Target, a YgiT-type zinc finger protein from Enterococcus: MYCANCKKEMKDSTTKMEAPGKESTVEVVNIPSSICPNCEAQVVDSITAALVYKSAKKCKEATLDFDKLSGIGIMAGKLSK

Starting antibody Fv (heavy chain H: and light chain L:, each numbered sequentially): VH: EVQLVESGGGLVQPGKSLKLSCEASGFTFSSYPMHWVRQAPGRGLESVAYISPKGKNIKYADAVKGRFTVSRDNAKNLLFLQMNILKSEDTAMYYCARQSGPLFYWGQGTMVTVSS VL: DIQMTQSPSSLPASLGDRVTINCQASQDIGLGLNWYQQKPGKAPKLLIYYADILNDGVPSRFSGSGSGRDSSFTISSLESEDIGSYYCQQLDELPFTFGPGTKLEIK

The predicted pose of the binder on its target:
């Protein structure tokens, strides 16, 4: 994956996102992302972002750890195996 | 509560300029990317411009490149669209929109009519 | 820019009908797609985001599906208040382009 601005190859990273939760805004942490080593722009693919929003919608807690969603019947697709 | 109020529309002759404003309230304006989206009478929605939260990244639709400039004043909670060299095909309702991930929040729009 | 198409452009339907609107992108957009309803003289109303997530306050008769280049939007049983125009919007690359719209009308 290449940065749209810098044309540099991006690196694997993690990020945080805020999403609407069941009762309040949820901070979702440890989300897989790509980051540009030059401009630090971050990208989260749409499948991952959709899982963030779907999981947050059910969440009553203030924080949700994306790493803990693995294996709970939420599939990112067969390629993530 | 998110509120977006567009202003500055009106009737203008071709070749002239017009500056639209959008006043934001009910949220931390500087934390959100903003969009201008337009709709010609009886037509579909068309993206016009995008500006990142701090104003460092900007994108335009091809039809307006070189003629329109989007900007923001984060201290005053204002989004702007400077429209130069206006054409009849620029006649449309202009909406400002706040982006929050996939969620878009829209103003009521301001009408721009370009006619001789 | 990503080109978006919609079919049909106009859709006459009867109350109680199951209605389906299709949207196609010129490249793979994953799940990055929104559906909007618009009434005359009003701003668009977000119904569905990320292809299949129902926005808060939107009736459950509305649904979305699909990924990649092809997505669809369904009203399971048409009600009179569902009359209006429907737009898809891709969220994959700026500018976030819209489909040309589908006008839903009562027969």
């Amino acid at each position: 994956m290449y940065c749209a601005n810098c044309k540099k190859e991006m690196k694997d990273s993690t990020t945080k996102m805020e999403a609407p939760g069941k009762e309040s805004t949820v901070e979702v942490v440890n989300i897989p992302s790509s980051i540009c080593p030059n401009c630090e722009a971050q990208v989260v693919d749409s499948i991952t972002a959709a899982l963030v929003y779907k999981s947050a919608k059910k969440c009553k807690e203030a924080t949700l750890d994306f790493d803990k969603l693995s294996g709970i019947g939420i599939m990112a697709g067969k390629l993530s195996k | 509560e998110v509120q977006l109020v567009e202003s500055g529309g009106g009737l203008v002759q071709p070749g002239k300029s017009l500056k639209l404003s959008c006043e934001a309230s009910g949220f931390t304006f500087s934390s959100y990317p903003m969009h201008w989206v337009r709709q010609a009478p009886g037509r579909g929605l068309e993206s016009v411009a995008y500006i990142s939260p701090k104003g460092k990244n900007i994108k335009y639709a091809d039809a307006v490149k070189g003629r329109f400039t989007v900007s923001r004043d984060n201290a005053k909670n204002l989004l702007f669209l400077q429209m130069n060299i206006l054409k009849s095909e620029d006649t449309a309702m202009y909406y400002c929109a706040r982006q929050s991930g996939p969620l878009f929040y829209w103003g009521q729009g301001t009408m721009v009519t370009v006619s001789s | 820019d990503i080109q978006m198409t919609q079919s049909p452009s106009s859709l006459p339907a009867s109350l109680g009908d199951r209605v389906t609107i299709n949207c196609q992108a010129s490249q793979d957009i994953g799940l990055g797609l929104n559906w909007y309803q618009q009434k005359p003289g009003k701003a668009p109303k977000l119904l569905i985001y990320y292809a299949d997530i129902l926005n808060d306050g939107v009736p459950s008769r509305f649904s979305g599906s699909g990924s990649g280049r092809d997505s669809s939007f369904t009203i399971s049983s048409l009600e009179s208040e569902d009359i209006g125009s429907y737009y898809c919007q891709q969220l994959d690359e700026l500018p976030f382009t819209f489909g040309p719209g589908t006008k839903l009308e009562i027969k």

All structures and binding outcomes here are computed predictions, not measurements.

## Variant 1

L:Y50F is less likely to bind than the starting design, by the model. In CDR-L2, L:Tyr50 rests against Ala49, Ala50 and Tyr53 of a target helix, and with phenylalanine the antibody is no longer reliably placed. Only the hydroxyl is removed, so it appears to matter, though no hydrogen bond explains why.

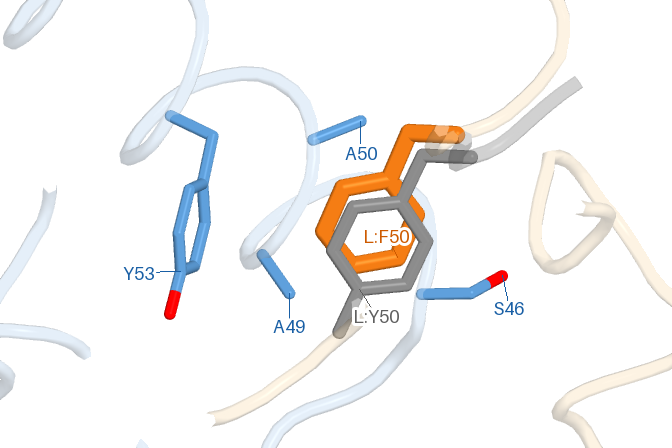
L:Y50F near target Ser46, Ala49, Ala50 and Tyr53, with the old side chain gray, the new one orange and the target blue. These views use one predicted model apiece and draw its polar contacts as dashes; some don't hold up in repeat predictions, and the text doesn't count them.

## Variant 2

With L:L31Y, predicted binding is reduced. L:Leu31 in CDR-L1 lies against target Ser46 and Ile47 and hydrogen-bonds to Ser46 through its backbone. Tyrosine leaves the docking uncertain, perhaps because a long, rigid ring fits poorly here. The starting design stays.

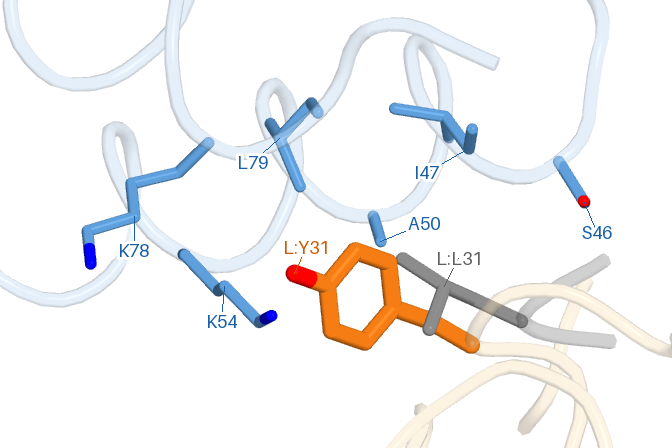
L:L31Y near target Ser46, Ile47, Ala50 and Lys54.

## Variant 3

L:L31H + L:G32H + L:Y50I + L:I53Y also reduces predicted binding, and no dependable complex emerges. Besides replacing L:Leu31 and L:Tyr50, it enlarges L:Gly32, which grazes target Ser46, and L:Ile53, which lies against target Tyr53 and Lys54. Three new rings may crowd the helix, but no single swap can be blamed.

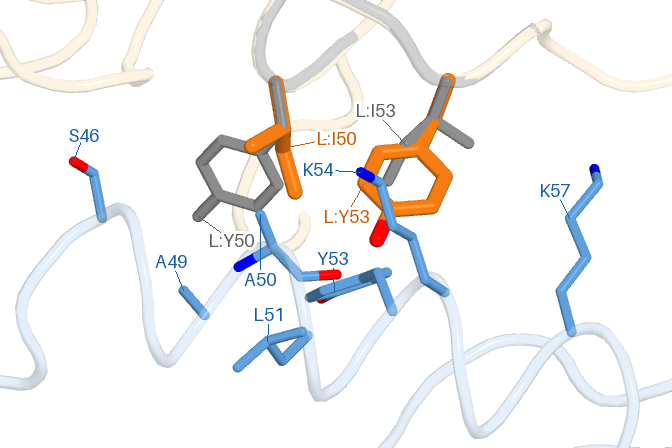
L:Y50I + L:I53Y laid onto the earlier pose, near target Ala49, Ala50, Tyr53 and Lys54.

## Variant 4

H:L103F + L:G32S improves predicted binding and becomes the best design so far. In CDR-H3, H:Leu103 touches target Pro20, whereas phenylalanine reaches both Pro20 and Tyr53. L:Ser32 only brushes target Ser46, as glycine does. An aromatic face bridging two target rings is a plausible source of the gain, although neither swap is tried alone.

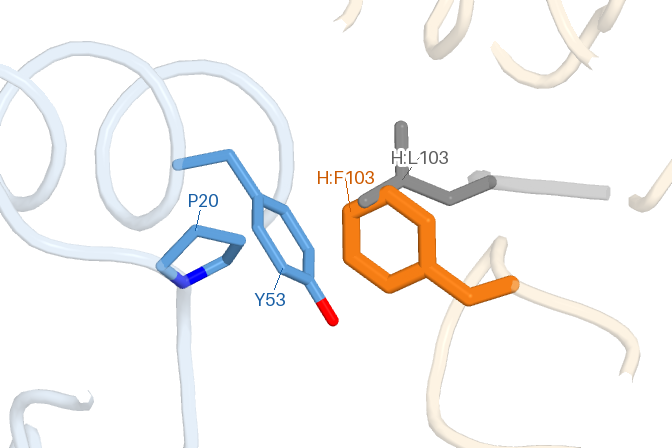
H:L103F near target Pro20 and Tyr53.

## Variant 5

Predicted binding is greatly reduced by L:D52I + L:I53V. L:Asp52 forms a salt bridge with target Lys54, and in the best design so far L:Ile53 contacts target Ala50, Tyr53, Lys54 and Lys57. The variant has no reliable placement. Losing the negative charge, shortening the hydrophobic side chain, or both could be responsible.

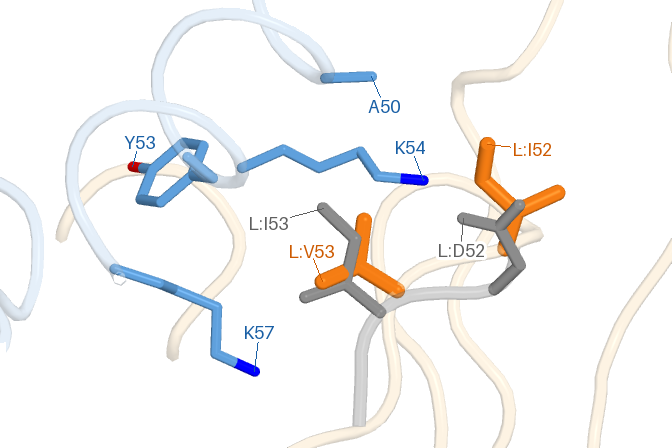
L:D52I + L:I53V near target Ala50, Tyr53, Lys54 and Lys57.

## Variant 6

H:N57A + L:I29L + L:L31I + L:Y50S is far less likely to bind, by the model, which cannot settle on a complex. Before the swaps, H:Asn57 in CDR-H2 touches target Asn5, and L:Ile29 skims target Ser46. Isoleucine at L:31 moves the branch toward the backbone, and serine at L:50 removes the ring that covers the helix. Any of these could contribute.

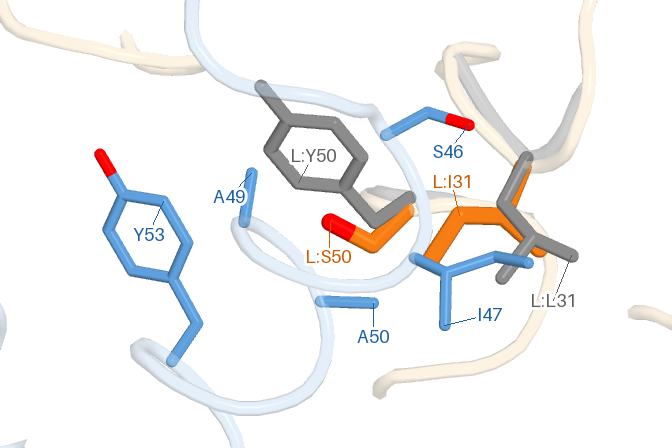
L:L31I + L:Y50S laid onto the earlier pose, near target Ser46, Ile47, Ala49, Ala50 and Tyr53.

## Variant 7

For H:Y32R + L:Y50M + L:I53F + L:L54Q, predicted binding is sharply reduced. H:Tyr32 in CDR-H1 lightly touches target Glu18, and L:Leu54 hydrogen-bonds through its backbone to target Lys57. Arginine could in principle pair with Glu18, but the docking is too uncertain to tell. Methionine and phenylalanine keep L:50 and L:53 hydrophobic, so shape may matter there too.

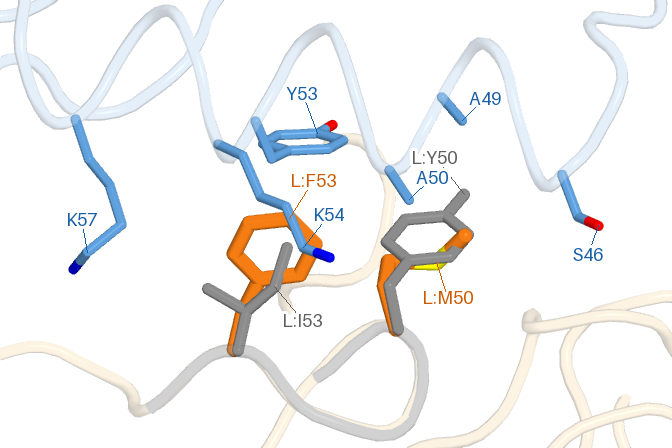
L:Y50M + L:I53F laid onto the earlier pose, near target Ala49, Ala50, Tyr53 and Lys54.

## Variant 8

H:I58E + H:P102V + L:D52Y + L:L54Q leaves predicted binding much reduced, with no trustworthy pose. H:Ile58 has no steady contact to lose, but H:Pro102 sits against target Tyr53. Valine gives up proline's ring and its restraint on the loop, while tyrosine at L:52 removes the charge paired with target Lys54. Both are plausible costs.

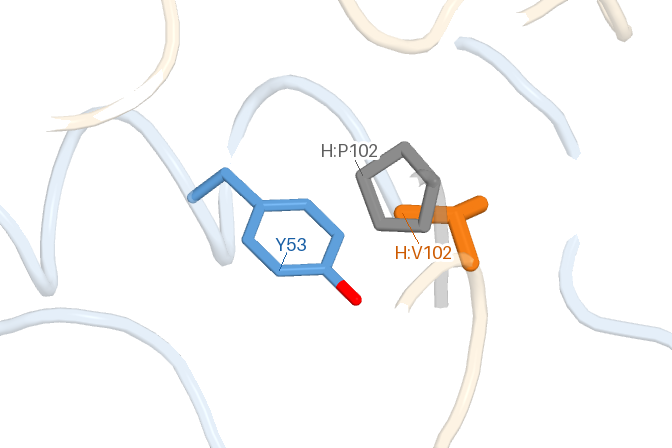
H:P102V near target Tyr53.

## Variant 9

By the model, H:G101W + L:I53D + L:D56Q is much less likely to bind. H:Gly101, which just reaches target Tyr53, becomes very bulky, and L:Asp56 gives up the charge behind its salt bridge to target Lys57. The complex is unresolved. Although L:53 lies near two target lysines, aspartate probably substitutes poorly for isoleucine's nonpolar surface.

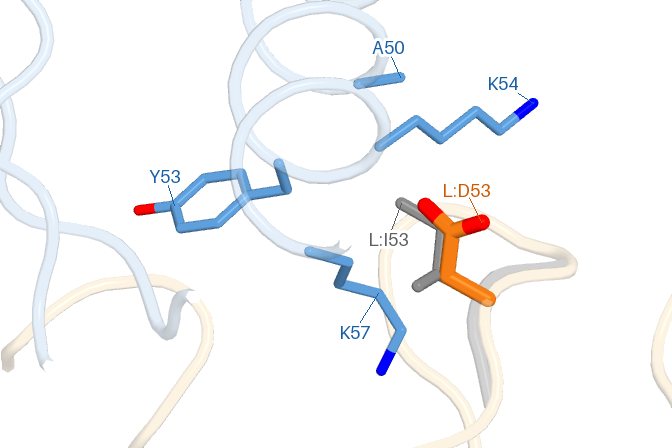
L:I53D laid onto the earlier pose, near target Ala50, Tyr53, Lys54 and Lys57.

## Variant 10

H:S100K + H:G101Q + H:F103I + L:L91I greatly reduces predicted binding, and the antibody's position becomes uncertain. H:Ser100 and L:Leu91 have no steady target contact beforehand, and H:Gly101 has little. The clearest loss is the H:Phe103 ring against target Pro20 and Tyr53, though three swaps in CDR-H3 could also reshape the loop.

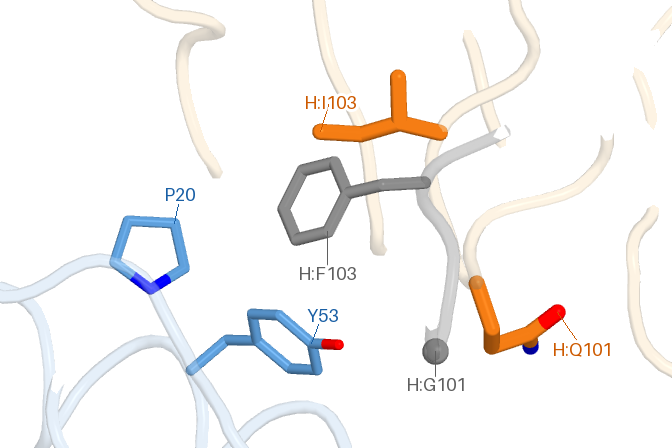
H:G101Q + H:F103I near target Pro20 and Tyr53.

## Variant 11

H:S31D + H:S100Y + H:G101Q + L:L94K is more likely to bind, by the model, and replaces variant 4 as the best design so far. The pose shifts. Where serine makes no steady contact, H:Tyr100 lies against target Glu18 and hydrogen-bonds to its backbone. H:Gln101 touches target Met17, in place of glycine's slight contact with Tyr53. H:31 and L:94 have no steady contact before or after.

The longer CDR-H3 side chains seem to help by reaching a target strand, but the credit is shared. H:G101Q also appears in variant 10, so its surroundings evidently matter.

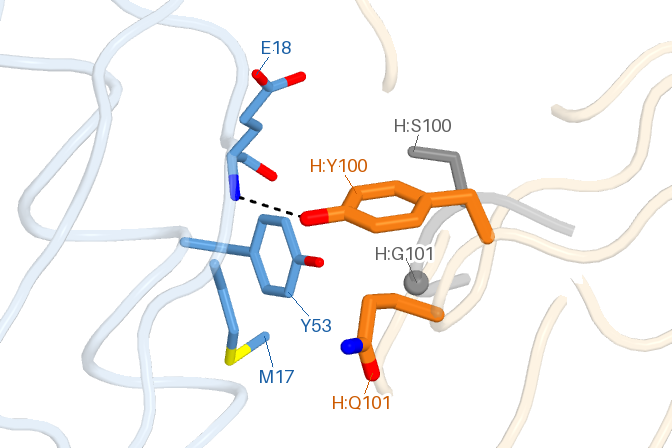
H:S100Y + H:G101Q near target Met17, Glu18 and Tyr53.

## Variant 12

With H:Y100R + H:Q101R + L:L31F, predicted binding is heavily reduced and no convincing complex remains. Arginines replace the residues that contact target Glu18 and Met17, and positive charge near the glutamate does not rescue the variant. A ring again replaces L:Leu31 beside target Ser46 and Ile47, and may fit poorly, as in variant 2.

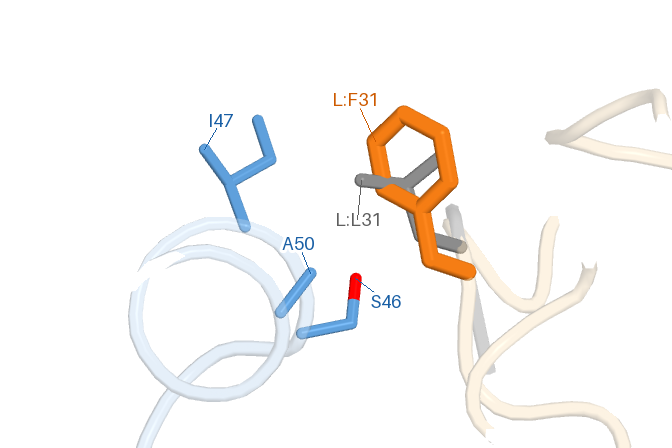
L:L31F near target Ser46, Ile47 and Ala50.

## Variant 13

Predicted binding is improved by L:L91I + L:E93Q + L:F96Q, and all three CDR-L3 swaps are carried forward. None of these positions steadily touches the target before or after, so contacts do not explain the gain. An indirect effect on loop shape or chain pairing is possible.

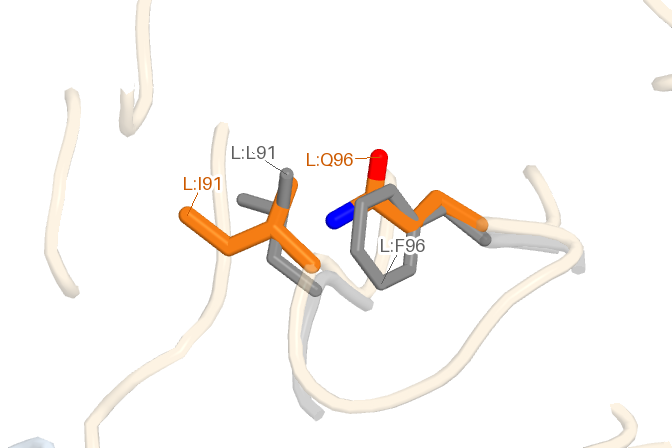
L:L91I + L:F96Q, with no target residue close enough to draw.

## Variant 14

L:Y50I + L:D52W + L:L54Q is far less likely to bind, by the model, and cannot be placed with confidence. It removes both the ring against target Ala49, Ala50 and Tyr53 and the charge paired with target Lys54. The L:54 hydrogen bond to target Lys57 uses the backbone, so glutamine need not break it, but that swap is never isolated.

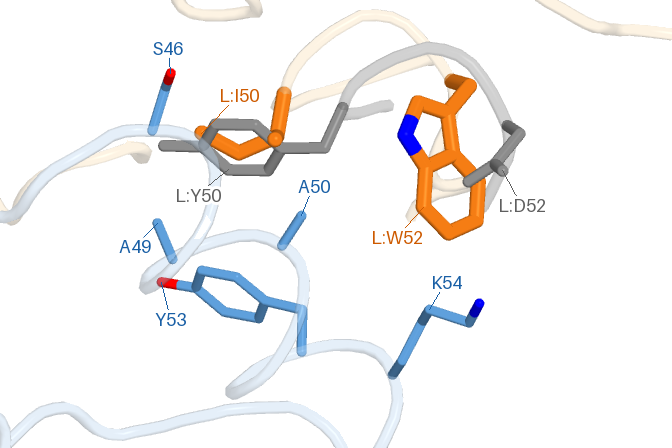
L:Y50I + L:D52W near target Ala49, Ala50, Tyr53 and Lys54.

## Variant 15

H:N57H + H:F103N + L:Y49N + L:I53P strongly reduces predicted binding, leaving the docking unsettled. In the best design so far, H:Asn57 hydrogen-bonds to target Asn5, while H:Phe103, L:Ile53 and the framework residue L:Tyr49 all touch target Tyr53. Two small polar side chains and a proline probably dismantle that hydrophobic cluster.

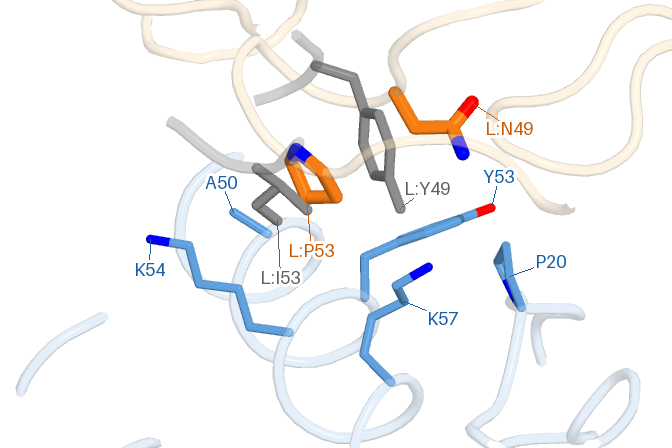
L:Y49N + L:I53P near target Pro20, Ala50, Tyr53, Lys54 and Lys57.

## Variant 16

H:F104D improves predicted binding and is kept. Neither side chain at this CDR-H3 position steadily touches the target, yet contacts change elsewhere. H:Tyr32 gains a hydrogen bond to target Glu18, and H:Ser52 now touches and hydrogen-bonds to target Glu40. H:Gln101 loses target Met17, H:Phe103 loses target Tyr53, and L:Tyr50 loses target Ala50. The swap appears to act indirectly, perhaps by changing how the loops sit.

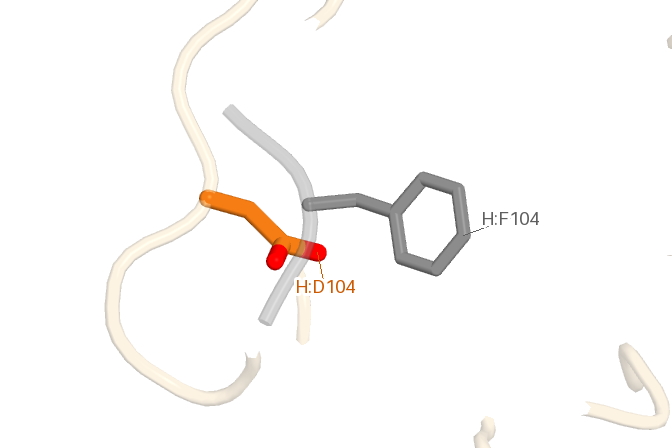
H:F104D, with no target residue close enough to draw.

## The final design

Variant 16 is the best overall and, by the model, is far more likely to bind than the start, with a confidently predicted interface. It carries H:S31D + H:S100Y + H:G101Q + H:L103F + H:F104D and L:G32S + L:L91I + L:E93Q + L:L94K + L:F96Q.

Final sequence: VH: EVQLVESGGGLVQPGKSLKLSCEASGFTFSDYPMHWVRQAPGRGLESVAYISPKGKNIKYADAVKGRFTVSRDNAKNLLFLQMNILKSEDTAMYYCARQYQPFDYWGQGTMVTVSS VL: DIQMTQSPSSLPASLGDRVTINCQASQDIGLSLNWYQQKPGKAPKLLIYYADILNDGVPSRFSGSGSGRDSSFTISSLESEDIGSYYCQQIDQKPQTFGPGTKLEIK

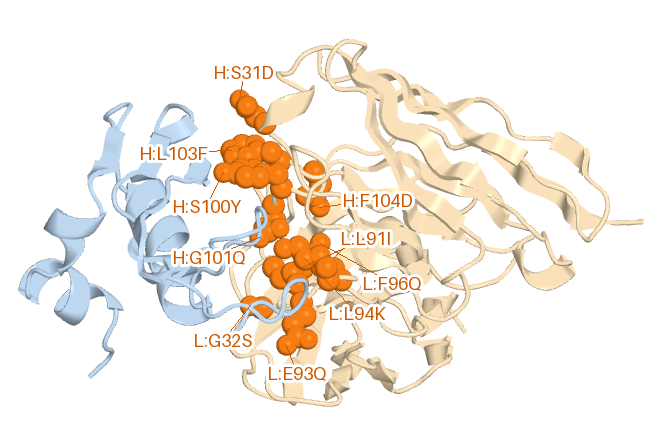
The final complex, with the target pale blue, the binder pale orange and side chains that differ from the start as orange spheres.

## What this target wants

On the target helix, the predictions favor the original light-chain contacts: L:Leu31 against Ser46 and Ile47, and L:Tyr49, L:Tyr50 and L:Ile53 around Tyr53, joined by H:Pro102. The acidic L:Asp52 and L:Asp56 pair with target Lys54 and Lys57, and the L:Leu54 backbone also bonds to Lys57.

Along the target strand, they favor aromatic side chains. H:Tyr100 and H:Tyr32 hydrogen-bond to target Glu18, and H:Phe103 covers Glu18, Ala19 and Pro20. Nearby, the H:Gln101 backbone bonds to target Tyr53. CDR-H2 meets the target loops at Asn5, Cys39 and Glu40, holding Glu40 through H:Ser52 and the backbone of H:54 to H:56. Positions without steady contact can matter too, as aspartate at H:104 shows.

The predictions argue most directly against phenylalanine at L:50 and tyrosine at L:31, each tried alone. With less certainty, because the swaps come in groups, they disfavor other replacements at those positions, changing L:Ile53, removing the CDR-L2 negative charges, losing the H:103 ring, and placing positive charges at H:100 or H:101.